The binder covered a patch of a Paracoccaceae response regulator made up of one face of a helix and its neighbouring loops. Exposed hydrophobic side chains lay in the middle of the patch, flanked by acidic groups, with arginine at one edge.

Target sequence: MTPADPAPPADERPLVLVVEDDLILGMTLVDDLEEAGFAVAGPARSVAEAIRLLAHQRPQAALLDIDLRGETSFPVARALHAQSVPFAFVSGNPPSSLPPEFETAMLLEKPVSPLLLATALEKLMQG

Starting binder sequence: QLSLEEALRRRYDSVAAAILEAYFRVKEALEDADEEDREELEEYEEDLARAFRDLRRAFKRAWDRLRRQ

Predicted starting complex, target first:
């Protein structure tokens, strides 16, 4: 899509899963992503809700907050990996380490600007 | 000499700060809430989050109109 082309129809926008338990941060991420030209699944506030969304939709990428009110998002990351869906973790509190299975995963530190979000997602979707 | 842009931003910041303060006080109350209060506090949390999103969207629309003049 070049800058001179009209905006793509909404149903052709790349679908991104967002997993974030904070209502304000989740709604803000959705707004920023939609303005940047992405469709959004979520925001999912729990592992169970995220897994349910994955059962019904196939996102092209995902953004996962690591901590979800009493649980981690690692089970969602495992499900995404099994479906070959690329993802990035988002964290306001950088972990000392990620599980070995995710040590090479992209990690974005909060706060994440709309430009950084778009750039990260484009990189994820390319490969 | 204050511009119209500066006046709009100042009002947005004031209202946004008030909503955010209320939102975080509700989140703190939820940490200690008993079962009887939890459902009502979760409704307040959701209402305040929605109010913040609506404010942010309205500010963007007003800001975009102002810059086009």
């Amino acid at each position: 899509m070049t800058p001179a082309d009209p905006a793509p129809p909404a149903d052709e926008r790349p679908l991104v899963l967002v997993v974030e338990d904070d209502l304000i941060l989740g709604m803000t991420l959705v707004d920023d992503l939609e303005e940047a030209g992405f469709a959004v699944a979520g925001p999912a506030r729990s592992v169970a809700e995220a897994i349910r969304l994955l059962a019904h939709q196939r996102p092209q990428a995902a953004l996962l907050d690591i901590d979800l009110r009493g649980e981690t998002s690692f089970p969602v990351a495992r499900a995404l990996h099994a479906q070959s869906v690329p993802f990035a973790f988002v964290s306001g509190n950088p972990p000392s380490s990620l599980p070995p299975e995710f040590e090479t995963a992209m990690l974005l530190e909060k706060p994440v600007s709309p430009l950084l979000l778009a750039t990260a997602l484009e990189k994820l979707m390319q490969g | 000499q204050l511009s119209l842009e500066e006046a709009l931003r100042r009002r947005y910041d004031s209202v946004a700060a008030a909503i955010l303060e209320a939102y975080f006080r509700v989140k703190e109350a939820l940490e200690d809430a008993d079962e009887e209060d939890r459902e009502e506090l979760e409704e307040y949390e959701e209402d305040l989050a929605r109010a913040f999103r609506d404010l942010r969207r309205a500010f963007k629309r007003a800001w975009d109109r102002l810059r086009r003049q």

All structures and binding outcomes described here came from computation, and none was measured.

In the starting model, the binder's first helix presented Y23 and K27 to D22 in a target loop, with Y23 also reaching the target's L23 and I24. From the binder's second helix, E45, E46, A49, F52 and R53 covered the hydrophobic strip of target L23, I24 and M27, and E45 paired with target R69. Further along, binder R56, R57 and K60 met the target's acidic D31, D32 and E35. This design was the first lead, and every change below was made in the binder.

## Variant 1: K60R

The K60R variant was expected to bind the target more weakly than the starting design. K60, late in the second helix, had formed salt bridges with target D32 and E35. Arginine kept the positive charge, yet the variant could not be placed reliably on the target, so there were no new contacts to explain the loss. The change was set aside.

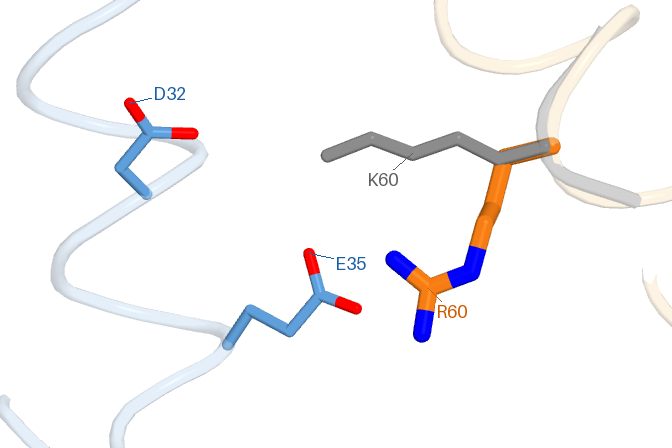
K60R near target D32 and E35, overlaid on the earlier design's pose, with the old side chain in gray, the new one in orange and target residues in blue. The close-ups each come from a single predicted structure, whose polar contacts are dashed; the discussion ignores those that don't recur across predictions.

## Variant 2: K27R/R56V

With K27R/R56V, predicted binding went down relative to the current lead. K27 in the first helix had paired with target D22, and R56 in the second with target D31 and D32. No dependable model of the new complex emerged. Valine cannot form salt bridges and suits helices poorly, which may have mattered, but this variant could not separate the changes.

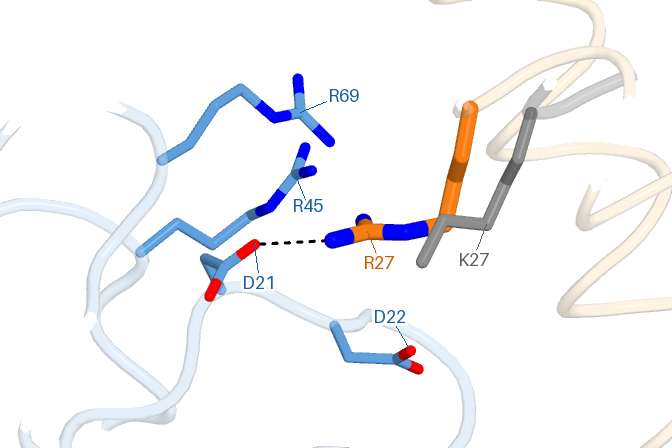
K27R with target D21, D22, R45 and R69.

## Variant 3: Y23L/R53T

Under Y23L/R53T, interaction with the target was predicted to be disfavoured. Binder Y23 had rested against target D22 and I24 and hydrogen-bonded to D22 and the backbone of L23, while R53 had lain across target M27 and D31. The variant's binding position was uncertain. Leucine has no hydrogen-bonding side chain and threonine lacks arginine's reach, so either could have contributed.

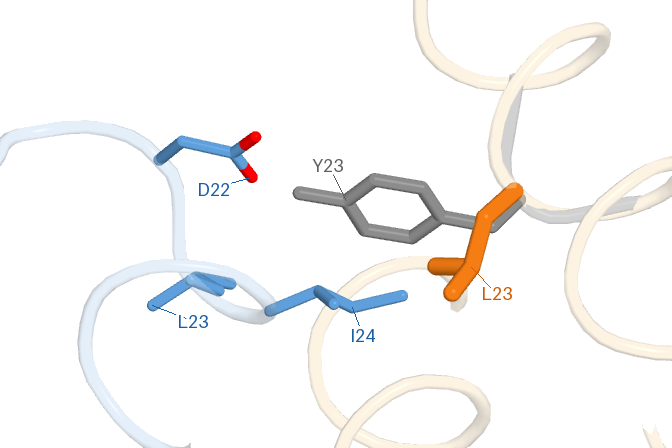
Y23L near target D22, L23 and I24, overlaid on the earlier design's pose.

## Variant 4: F52R

After F52R, the modelled interface was plausibly less stable. F52, midway along the second helix, had packed against target I24. Again the binder found no well-defined placement. A flexible, charged side chain was probably a poor substitute for a ring beside this hydrophobic residue.

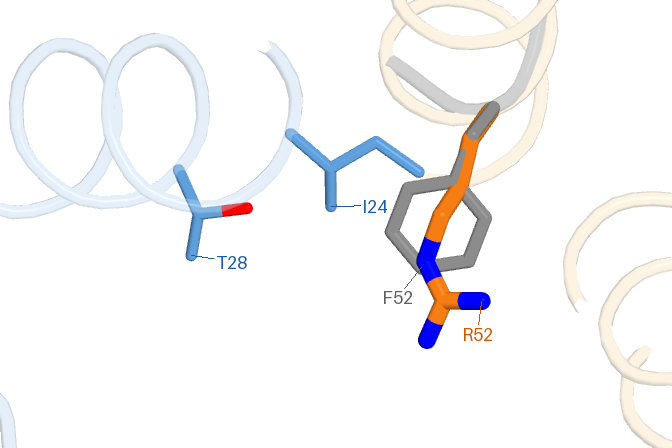
F52R near target I24 and T28, overlaid on the earlier design's pose.

## Variant 5: E45A/R56S

Between E45A/R56S and the current lead, the predicted advantage went to the lead. Binder E45 had touched target L23 and paired with R69, and R56 had paired with target D31 and D32. Short, neutral replacements could supply none of these salt bridges, although the modelled complex was too uncertain to show which loss mattered. The starting design remained the lead.

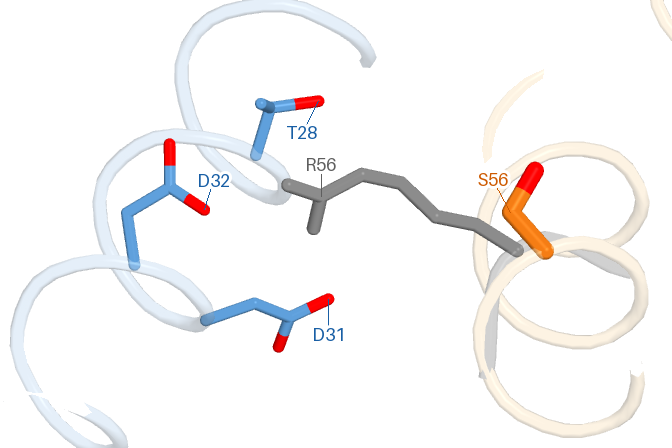
R56S near target T28, D31 and D32, overlaid on the earlier design's pose.

## Variant 6: K27R

The K27R variant was expected to bind much more tightly than the current lead. Lysine had reached only target D22, whereas arginine formed salt bridges with both D21 and D22. Its broad guanidinium group can engage neighbouring carboxylates, which apparently outweighed its closeness to the positive charge of target R45. The result also pointed to R56V as the likely liability in variant 2. K27R became the lead.

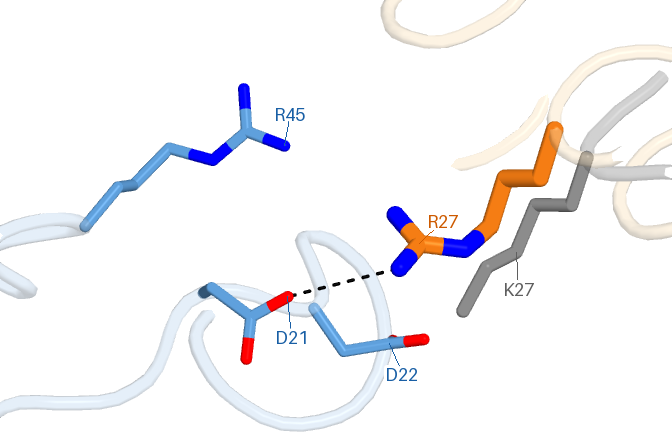
K27R with target D21, D22 and R45.

## Variant 7: E46V/K60R

With E46V/K60R, predicted binding went up. In the lead's second helix, E46 had only grazed target L23, and K60 had paired with E35 alone. V46 now packed against L23, and R60 bridged target D32 and E35. Elsewhere, binder R27 settled against target D22, while R53 lost its packing against D31.

A nonpolar neighbour for leucine and a wider cationic group between acids both made chemical sense, but neither could be given the credit. K60R alone had fared worse in the starting design, so its effect may have depended on context. Both changes were carried forward.

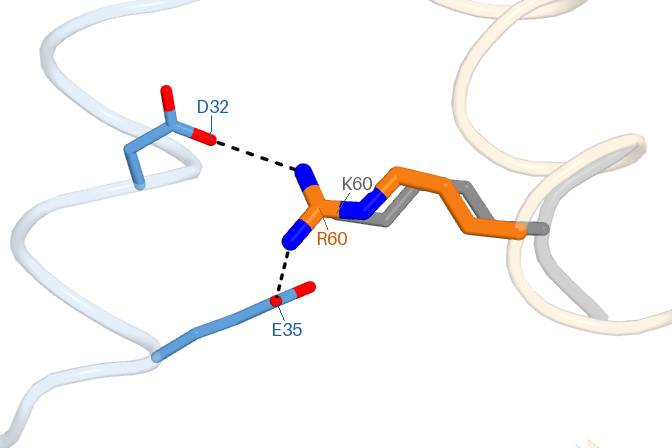
K60R with target D32 and E35.

## Variant 8: F52H/D64R

Under F52H/D64R, interaction with the target was predicted to be favoured. F52 had packed against target I24 and T28, and the smaller histidine ring retained only I24. D64, near the end of the second helix, had made no lasting contact, but R64 formed a salt bridge with target E35. Meanwhile, binder R56 lost contact with target T28, and R60 its bridge to D32.

Reversing a negative charge near the acidic end of the patch was a plausible source of the gain, although neither change was tested alone. This variant became the lead.

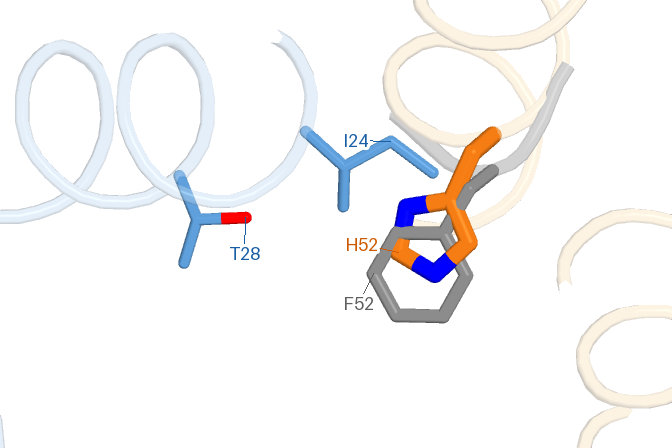
F52H with target I24 and T28.

## Variant 9: Y23N/R56Y

After Y23N/R56Y, the modelled interface was plausibly less stable than the lead's. N23 still hydrogen-bonded to target D22 and touched I24, but lacked the tyrosine's packing against D22 and its hydrogen bonds to the backbone of target L23 and I24. Y56 exchanged the salt bridge with target D32 for a hydrogen bond and packing against T28, D31 and D32. Binder R53 gained packing and a salt bridge with D31. These additions apparently did not make up for the losses, and the pair was dropped.

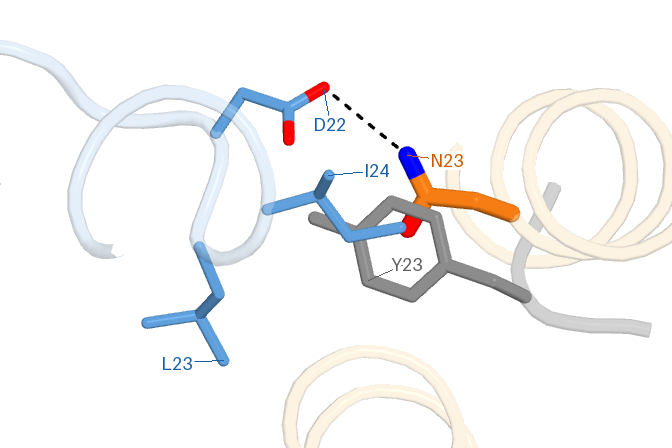
Y23N with target D22, L23 and I24.

## Variant 10: Y23N/R50L

Between Y23N/R50L and the current lead, the predicted advantage lay with the lead. N23 again kept a hydrogen bond to target D22 and contact with I24 while losing the backbone bonds. In the second helix, R50 had only brushed target M27, and L50 packed against it. Binder A49 and R56 also gained contact with target I24 and T28, respectively. Extra packing seemed an inadequate replacement for the tyrosine's interactions.

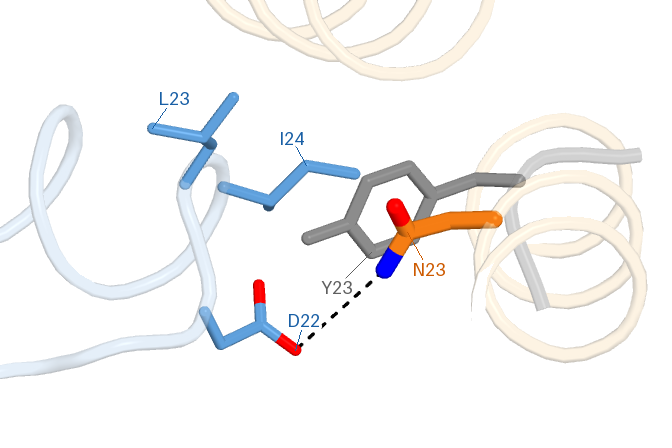
Y23N with target D22, L23 and I24.

## Variant 11: E45Q

The E45Q variant was expected to bind much more weakly than the current lead. In the lead, binder E45 packed against target L23 and formed a salt bridge with target R45. Glutamine preserved the packing but lost the bridge. Binder R27 also lost its pairing with target D21 and moved away from R45, and Y23 lost its bond to the backbone of target I24. R60 regained target D32.

Because glutamine is nearly the same shape as glutamate, the charge was probably what mattered. By offsetting target R45, it may have helped binder R27 approach the acidic loop.

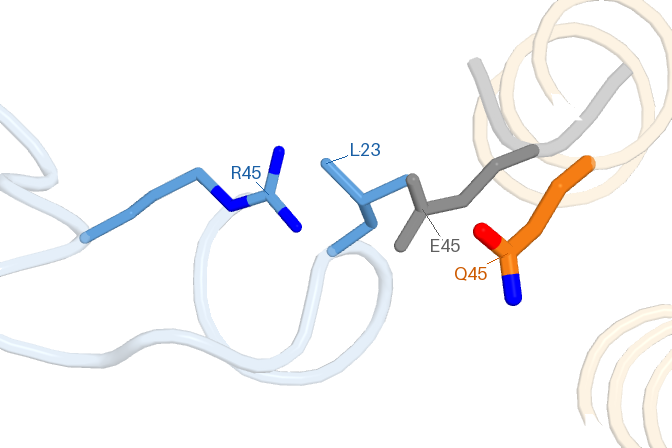
E45Q with target L23 and R45.

## Variant 12: R50L

With R50L, predicted binding stayed about level. Leucine packed against target M27, which arginine had scarcely reached, and the other contacts were unchanged. This added hydrophobic contact evidently brought little net benefit, and the lead kept R50.

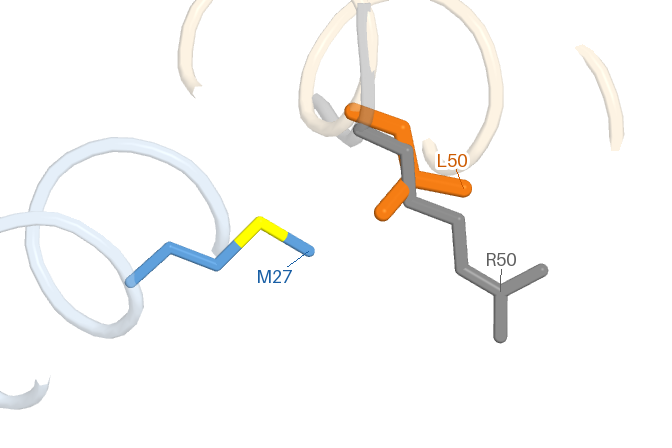
R50L with target M27.

## Variant 13: Y23N

Under Y23N alone, interaction with the target was predicted to be disfavoured. Asparagine touched target I24 but made none of the tyrosine's hydrogen bonds and no longer packed against D22. Binder A49 shifted from target M27 to I24, and R60 regained D32. The isolated change suggested that polarity was not enough here: asparagine was probably too short to combine tyrosine's packing with its bonds to the target backbone.

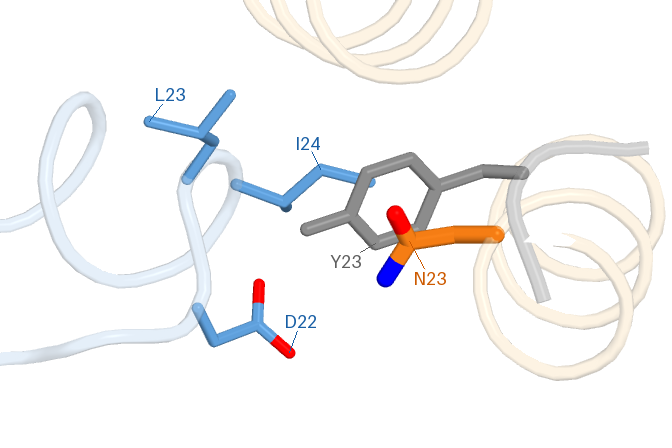
Y23N with target D22, L23 and I24.

## Variant 14: Y12F/Y23N

After Y12F/Y23N, the modelled interface was plausibly far less stable. Position 12, in the first helix, made no persistent target contact with either ring. N23 held target D22 and I24 but again lacked the backbone bonds, while binder A49 and R56 gained packing against target I24 and T28. The drop exceeded that of Y23N alone, hinting at an indirect cost of Y12F that the contacts did not explain.

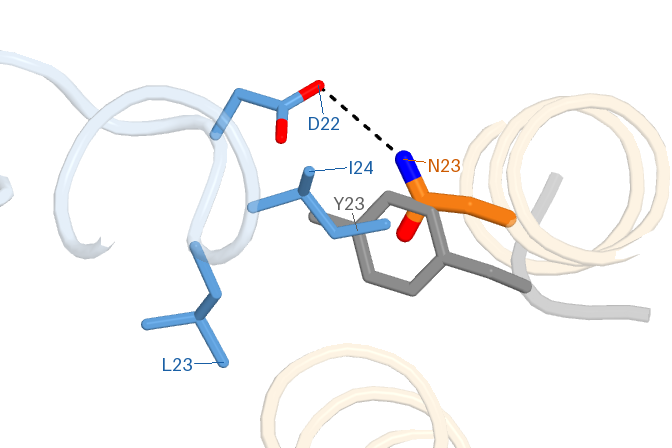
Y23N with target D22, L23 and I24.

## Variant 15: S3T/Y23N

Between S3T/Y23N and the current lead, the lead held the predicted advantage. Position 3, in the binder's opening loop, had no stable contact with the target before or after. N23 showed the same reduced contacts as in variant 10. Binder R27 gained a hydrogen bond to the backbone of target D21, A49 moved from M27 to I24, and R60 regained D32. The outcome resembled that of Y23N alone, giving no sign that S3T compensated.

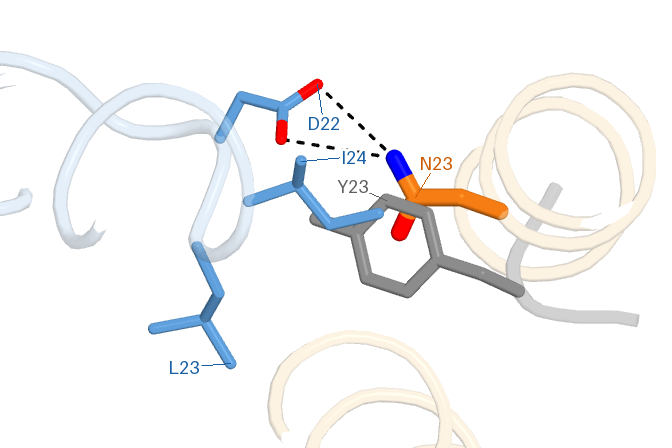
Y23N with target D22, L23 and I24.

## Variant 16: R56Y

The R56Y variant was expected to bind much more weakly than the current lead. Tyrosine packed against target T28 and hydrogen-bonded to D32, replacing arginine's salt bridge to D32. New bridges from binder R53 to target D31 and from R60 to D32 did not rescue it. This acidic surface seemed to favour a positive charge at position 56, consistent with the earlier variants carrying valine or serine. The contacts did not explain why the loss had been milder alongside Y23N.

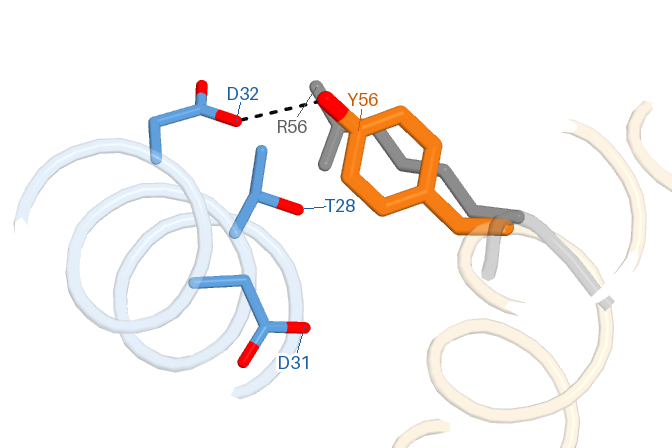
R56Y with target T28, D31 and D32.

## Variant 17: R27K/R56Y

With R27K/R56Y, predicted binding fell sharply. Restoring lysine kept the bridge to target D22 but gave up the bridge to D21 and the packing against D22, while easing the close approach to target R45 and R69. Y56 lay against target T28 and D32, with a hydrogen bond in place of the D32 salt bridge. Binder R53 and R57 made additional contacts with target D31. Since R56Y alone had caused a large drop, the share due to R27K was unclear.

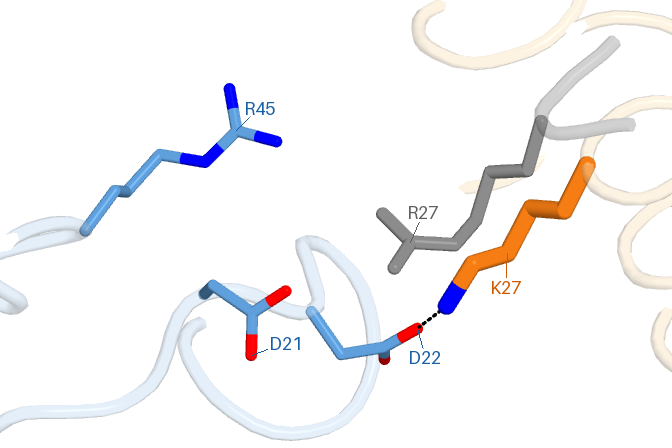
R27K with target D21, D22 and R45.

## Variant 18: F59Y

Under F59Y, interaction with the target was predicted to be essentially unaffected. Neither ring at this second-helix position made sustained contact with the target, so the added hydroxyl presumably had little to offer the interface. The lead kept F59.

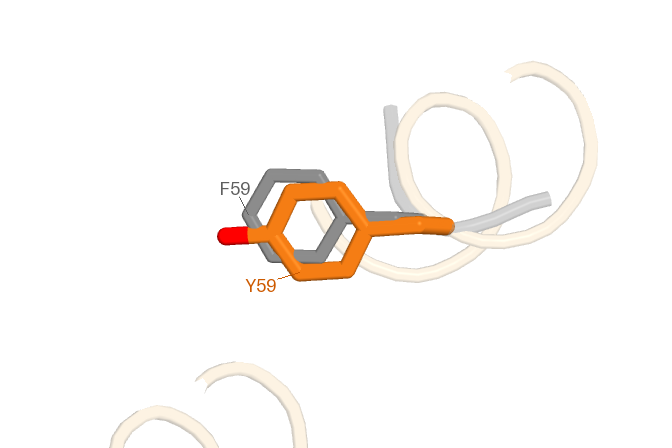
F59Y, with no target residue close enough to be drawn.

## Variant 19: E45Y

After E45Y, the modelled interface was plausibly far less stable. Tyrosine still packed against target L23, but the salt bridge to target R45 disappeared, and binder R27 no longer lay close to that arginine. Binder R56 gained packing against target T28, and R60 a bridge to D32. As with glutamine, keeping the packing without the charge appeared insufficient, and the change was dropped.

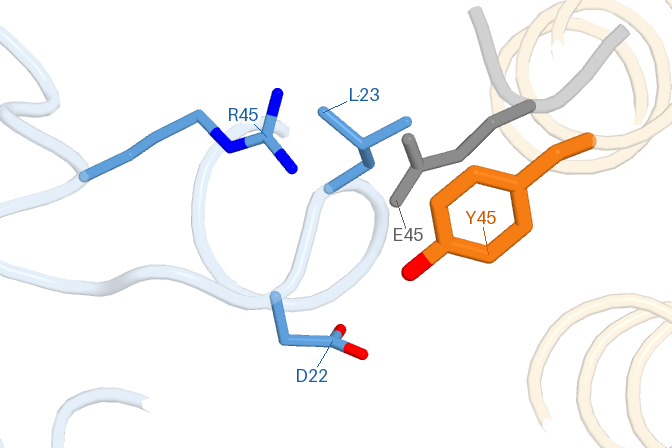
E45Y with target D22, L23 and R45.

## The final design and the target's preferences

The best design was variant 8, carrying K27R/E46V/F52H/K60R/D64R. It was predicted to bind much more strongly than the starting design, with a confidently modelled interface.

Final binder sequence: QLSLEEALRRRYDSVAAAILEAYFRVREALEDADEEDREELEEYEVDLARAHRDLRRAFRRAWRRLRRQ

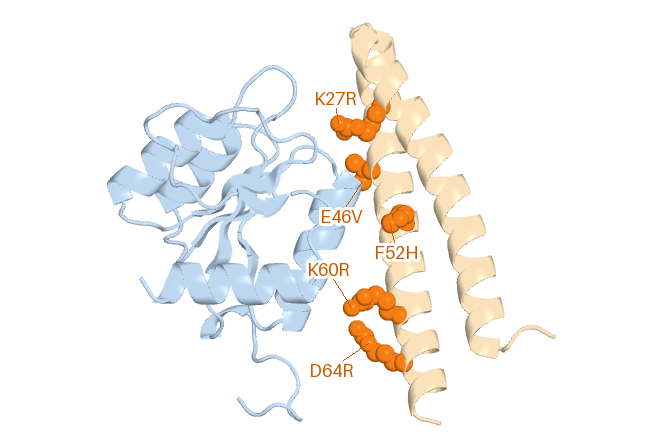
The whole final complex, with the target in pale blue, the binder in pale orange and the side chains that differ from the start as orange spheres.

At the loop end of the site, the predictions favoured three binder residues: tyrosine at 23 to combine packing with hydrogen bonds to target D22 and the adjoining backbone, arginine at 27 to span target D21 and D22, and glutamate at 45 to pair with target R45.

In the middle, binder L20, A49, H52 and R53 covered target L23, I24 and M27. A ring at position 52 fared better than arginine, whereas extra hydrophobic contact from position 50 made little difference. V46 arrived in a favourable pair but was not among the final model's steady contacts.

At the acidic end, the predictions favoured positive charge, with binder R56 facing target D32, R57 facing D31, and R60 and R64 facing E35. Of these, position 56 had the clearest individual support. The changes they argued against were shortening Y23, neutralising E45 and replacing R56 with an uncharged side chain, even where new contacts appeared in exchange.